Side-chain swaps in a minibinder against TRM112-like protein

The target was the multifunctional methyltransferase subunit TRM112-like protein: MKLLTHNMLTSHVKGVTKGYPLIIKATEVKVNELDFNAQFVSRMIPKLEWPALVQAAEWLGQSQELPDTLIPDYENDEEFLRKVHRVLLEVEVIEGCLQCPESGREFPISKGVPNMLLNEGE

The starting binder was: SALDKVKSIKEKFVSGEITLEEFRKEIRKIIKEDPNIDFFDLLSILMPDKSPSAQIQAAILDVVDAYLSQ

Predicted starting complex, target first:
């Protein structure tokens, strides 16, 4: 699971209203190099819930890469965009789970794929 | 347009006219036939808010993974 994907996921457990961000409980994390695309990263940033990305980075020991708030003129700061690229796209949770912060329901991550499907009646 | 096709396929999936497996195949076909699709426009169609259903969320995960694995 890339942190881009984590940023888009919410808990849909019945009765949950504050199921975001999902808590990351990683048991295996890998960093996989990808070709850097500055335009993609700079266009993605305004679509992200930035506080949730910072939180996810902290859970994965990547807190030193990202500031708590977006910097001004980040589109022209290649060093910043490369840090976002690394955290957003290159850090992958391979094994673990995502946990709903309200209900405590766990969604397994296996081979880098979170299973967000709910059972009947959930 | 390719984005209009994505919107149509999503509506069929949400209505239950097609299965998740059919949805996956159709979206992959659209992306393959039009590799210049803007990923952000694609996301806007698939995930117009932050609270999609679990079924939609699972389908979006597969589309995102397919797009990023190109």
């Amino acid at each position: 699971m890339k942190l881009l994907t984590h940023n888009m996921l919410t808990s849909h457990v019945k009765g949950v209203t504050k199921g975001y961000p999902l808590i990351i409980k990683a048991t295996e994390v890998k960093v996989n190099e990808l070709d850097f695309n500055a335009q993609f990263v700079s266009r993605m940033i305004p679509k992200l819930e930035w506080p949730a990305l910072v939180q996810a980075a902290e859970w994965l020991g990547q807190s030193q890469e990202l500031p708590d708030t977006l910097i001004p003129d980040y589109e022209n700061d290649e060093e910043f965009l490369r840090k976002v690229h690394r955290v957003l796209l290159e850090v992958e949770v391979i094994e673990g789970c995502l946990q709903c912060p309200e209900s405590g329901r766990e969604f397994p991550i296996s081979k880098g794929v979170p299973n967000m499907l709910l059972n009947e009646g959930e | 347009s390719a984005l209009d096709k994505v919107k149509s396929i999503k509506e069929k999936f949400v209505s239950g006219e097609i299965t998740l497996e059919e949805f996956r195949k159709e979206i992959r076909k659209i992306i393959k036939e039009d590799p210049n699709i803007d990923f952000f426009d694609l996301l806007s169609i698939l995930m117009p808010d932050k609270s999609p259903s679990a079924q939609i969320q699972a389908a979006i995960l597969d589309v995102v993974d397919a797009y990023l694995s190109q």

All structures and outcomes here are computed predictions, untested by experiment.

The first mutant had leucine in place of Phe39 and isoleucine in place of Phe40. Both rings had touched target Phe40 and Met44, with Phe39 also reaching Leu4, and binder Phe40 reaching Arg43 and Lys47. The predicted result was a loss in affinity. No reliable pose emerged, perhaps because smaller side chains covered this patch poorly.

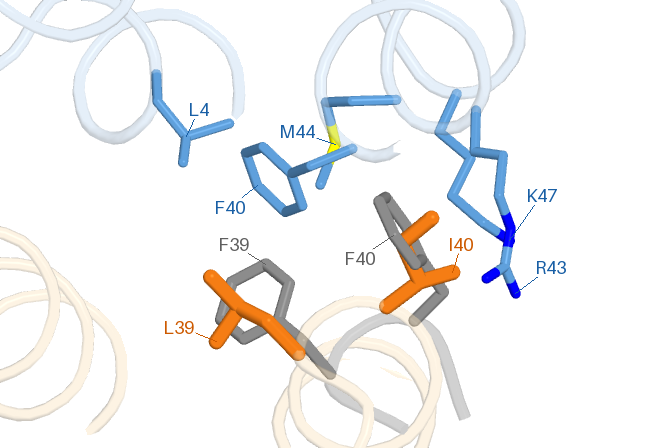
Leu39 and Ile40 near target Leu4, Phe40, Arg43, Met44 and Lys47, with old side chains gray, new ones orange and target residues blue. Each close-up shows one of several predicted models, with close polar atoms joined by dashes; some don't hold up in repeat predictions, and the text doesn't count them.

Next came glutamate in place of Asp38, a salt-bridge partner of target Arg43, and tyrosine in place of binder Phe40. As a result, much predicted affinity was lost. The binding mode was uncertain, and either the longer acid or the added hydroxyl could have been responsible.

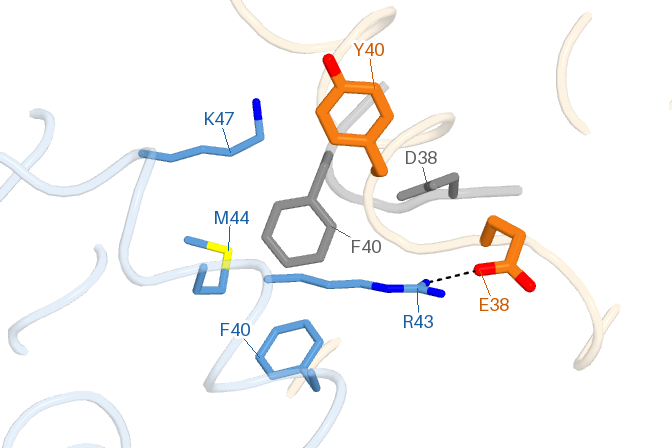
Glu38 and Tyr40 near target Phe40, Arg43, Met44 and Lys47.

Proline was tried in place of Ala54, which touched target Leu118. Once it was introduced, the modelled binder was neither tighter nor weaker, and the swap was not kept. Pro54 lay against target His12 instead, suggesting some tolerance here.

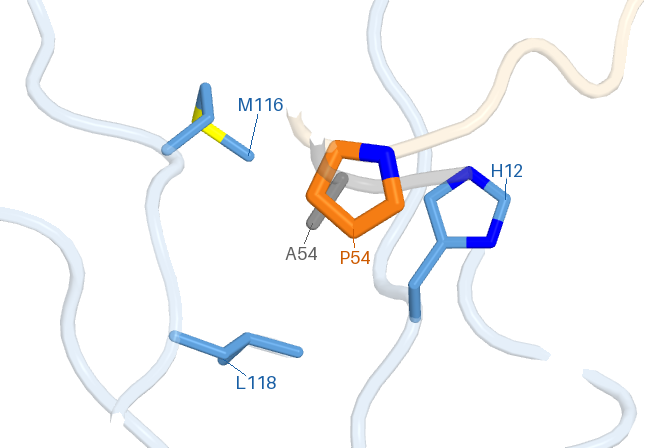
Pro54 with target His12, Met116 and Leu118.

Another mutant had phenylalanine in place of Met47, which touched target Met8, and lysine in place of Leu68, which met target Lys2, Phe40 and Leu89. The pair was predicted to lower affinity. It yielded no dependable pose. A positive charge among hydrophobic residues and beside Lys2 was a plausible cause, though Phe47 may have contributed.

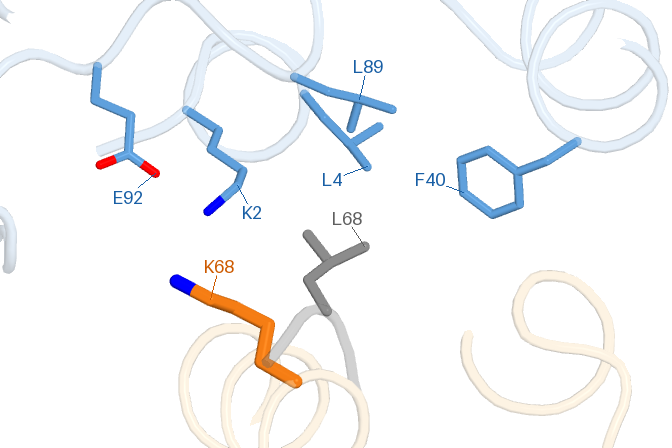
Lys68, overlaid on the earlier design's pose, with target Lys2, Leu4, Phe40, Leu89 and Glu92.

Glutamine in place of Ala58, which touched target Leu117, was combined with isoleucine in place of Val64, which touched target Met8. This mutant outperformed the parent sequence in predicted binding and replaced it. Both contacts persisted, and Gln58 added hydrogen bonds to the backbone of target Pro114 and Met116. These may explain the gain, although neither swap was tested alone.

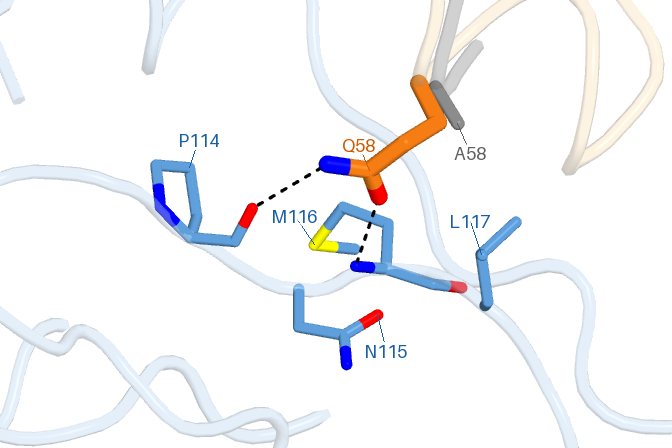
Gln58 with target Pro114, Asn115, Met116 and Leu117.

Lysine in place of that hydrogen-bonding Gln58 was then paired with glutamine in place of binder Phe40. With both applied, predicted binding was greatly reduced. The complex could not be modelled with confidence. Losing either the ring's packing or the amide's hydrogen bonds could have been costly.

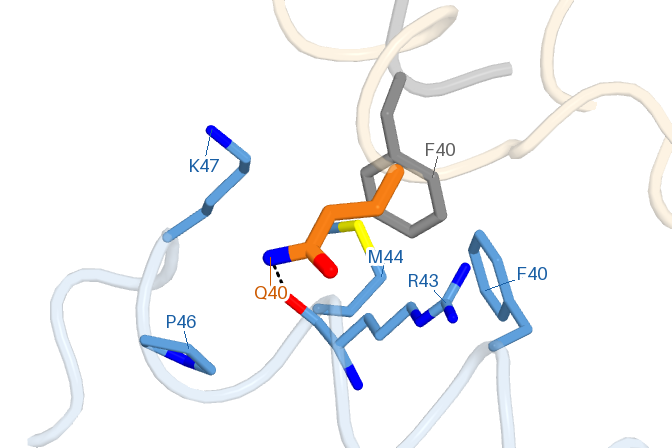
Gln40 with target Phe40, Arg43, Met44, Pro46 and Lys47.

Isoleucine was put in place of Leu61, which rested on target Thr5 and Leu9. The prediction was a gain in affinity, and this became the parent sequence. Ile61 held both contacts and also reached target Pro114, so its different branching probably fitted the site better.

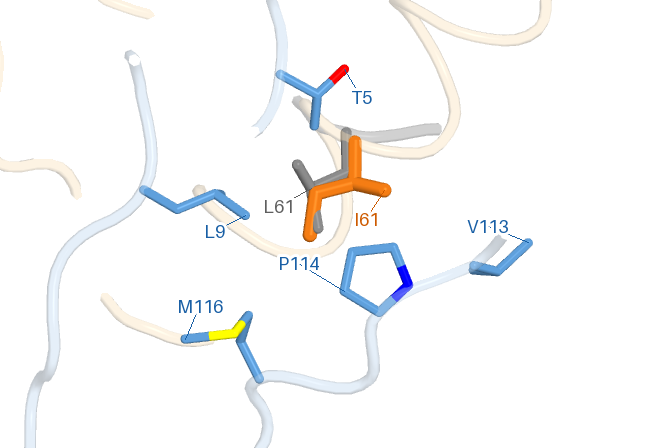
Ile61 with target Thr5, Leu9, Val113, Pro114 and Met116.

The next mutant had lysine in place of Leu43, which touched target Met8, and glutamine in place of Lys50, which paired with target Glu49. Predicted affinity was lost as a result. Lys43 still met Met8, but Gln50 made no lasting contact. The missing salt bridge and a charge beside methionine were both possible causes.

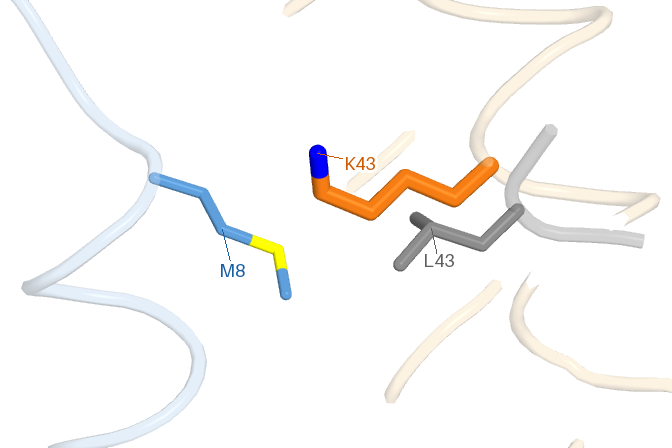
Lys43 with target Met8.

Phenylalanine was tested in place of Leu68, then touching target Lys2 and Leu89. Once it was introduced, the binder became tighter in the model, and the swap was carried forward. The ring added contacts with target Leu4 and Phe40, apparently filling this hydrophobic site more completely. Elsewhere, binder Gln57 gained a hydrogen bond to target His12.

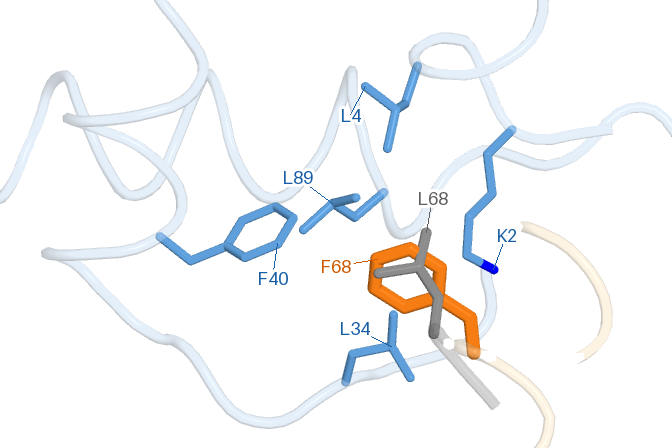
Phe68 with target Lys2, Leu4, Leu34, Phe40 and Leu89.

Methionine was tried in place of Ile61, which now touched target Thr5, Leu9, Pro114 and Met116. This swap was computed to be affinity-lowering. Met61 missed Met116, and binder Phe39 lost target Leu4 and Met44, although some contacts formed elsewhere. A flexible chain may have seated the helix less well than compact isoleucine.

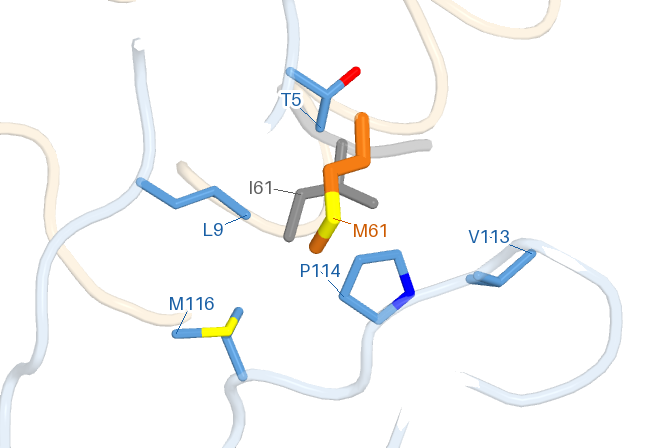
Met61 with target Thr5, Leu9, Val113, Pro114 and Met116.

Tryptophan was placed at the same two hydrophobic sites, in place of both Ile61 and Phe68. The mutant fell far short of the parent sequence in predicted binding. Trp61 traded target Leu9 and Met116 for Val113, while Trp68 traded target Leu4 for Leu34. One or both rings were probably too bulky.

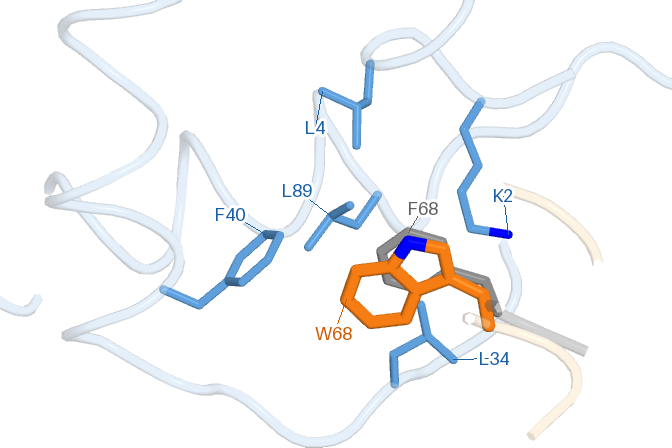
Trp68 with target Lys2, Leu4, Leu34, Phe40 and Leu89.

Arginine in place of Met47 came with asparagine in place of Asp65; the old residues only grazed target Met8 and Val113, respectively. With these swaps, predicted binding was enhanced, giving a new parent sequence. Arg47 packed against Met8, presumably through its hydrocarbon stem, while Asn65 remained peripheral. Among other gains and losses, binder Lys50 regained its salt bridge to target Glu49, so the cause stayed unclear.

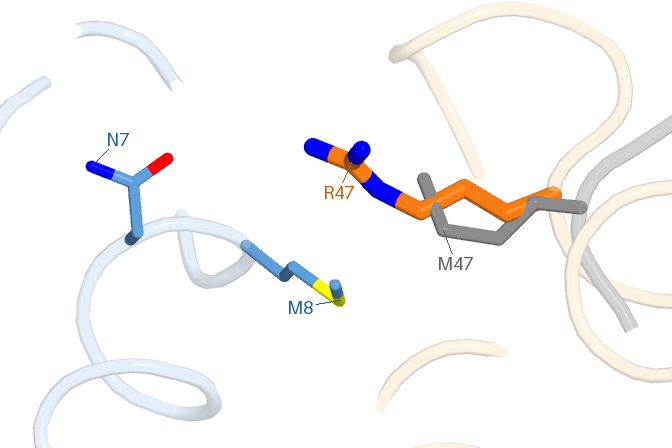
Arg47 with target Asn7 and Met8.

Valine alone was put in place of binder Phe40, which still touched target Phe40, Arg43, Met44 and Lys47. The model indicated a loss in affinity. Val40 kept those neighbors and new polar contacts formed nearby, but binder Phe39 and Phe68 both lost target Leu4. The ring probably supplied packing that valine could not.

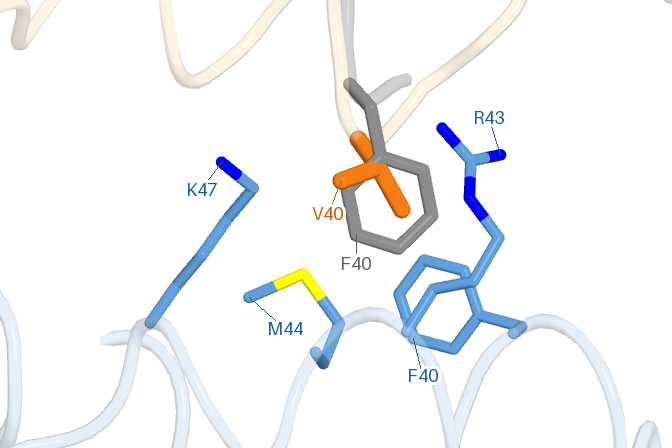
Val40 with target Phe40, Arg43, Met44 and Lys47.

Methionine in place of Ile27, which had no persistent target contact, accompanied valine in place of Lys50, the partner of target Glu49. As a result, computed affinity fell. Neither new residue engaged the target. The broken salt bridge was a likely factor, though an effect of Met27 on the binder's fold could not be excluded.

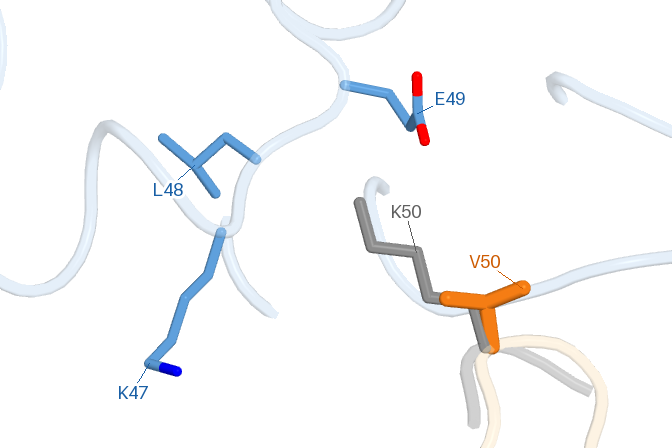
Val50 with target Lys47, Leu48 and Glu49.

Aspartate in place of Ser44, which lacked a stable target contact, was combined with proline in place of Ala54, now against target His12. Once these were introduced, the binder was predicted to be weaker. Pro54 retained His12, and Asp44 only brushed target Lys47. Proline's earlier neutrality cast suspicion on aspartate, but the parent sequence had since changed, and the contacts offered no explanation.

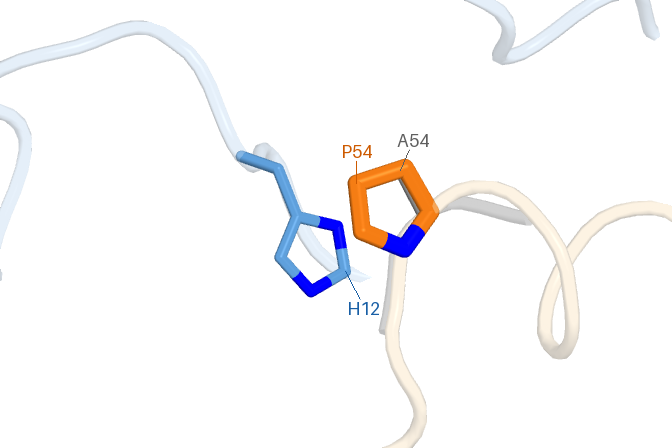
Pro54 with target His12.

Arginine was tested in place of Gln57, which touched target Leu9 and hydrogen-bonded to the Thr10 backbone. The swap was predicted to lower affinity sharply. Arg57 kept those contacts and added hydrogen bonds to target Thr10 and His12, but the backbone hydrogen bond between binder Pro52 and His12 disappeared. The longer, charged side chain may have disturbed the neighboring loop.

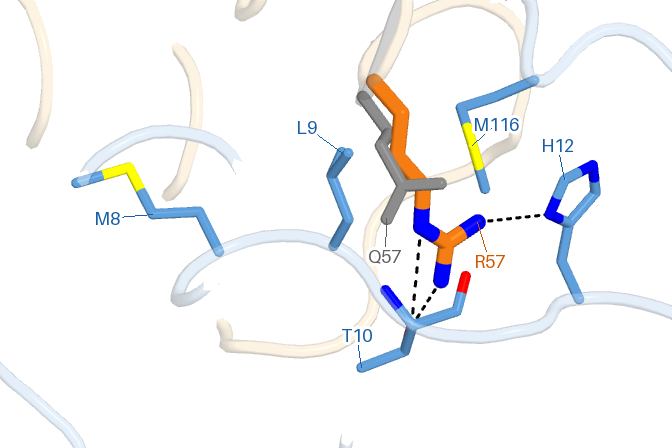
Arg57 with target Met8, Leu9, Thr10, His12 and Met116.

The best design carried Arg47, Gln58, Ile61, Ile64, Asn65 and Phe68. It had a confidently modelled interface and was predicted to bind far better than the starting binder: SALDKVKSIKEKFVSGEITLEEFRKEIRKIIKEDPNIDFFDLLSILRPDKSPSAQIQQAIIDVINAYFSQ

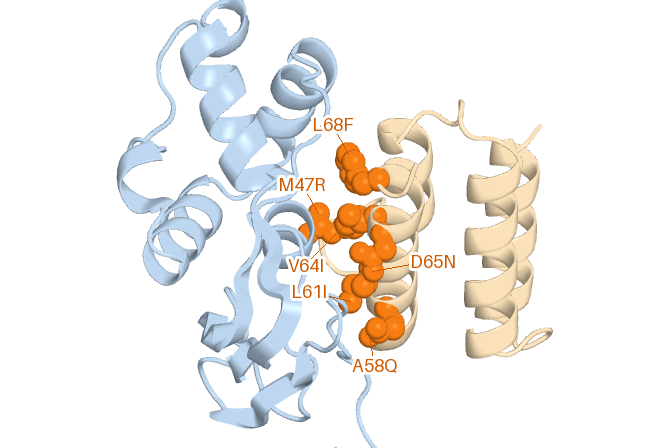
The final complex, with the target pale blue, the binder pale orange and side chains that differ from the start as orange spheres.

Overall, the predictions favored well-fitted hydrophobic side chains, with phenylalanine at binder positions 39, 40 and 68 covering the patch around target Leu4, Phe40, Met44 and Leu89. They favored isoleucine at 61, against target Leu9 and Pro114, while Leu43 and Arg47 covered target Met8 and Ile64 met target Leu4 and Thr5. The preferred polar contacts were glutamines at 57 and 58 bonding to the target backbone, the Pro52 backbone bonding to target His12, and salt bridges from Asp38 and Lys50 to target Arg43 and Glu49. Single swaps argued against valine at 40, methionine at 61 and arginine at 57. Paired swaps argued, less conclusively, against other replacements for binder Phe40, tryptophan at 61 or 68, lysine at 43, 58 or 68, and removing the charge at 50.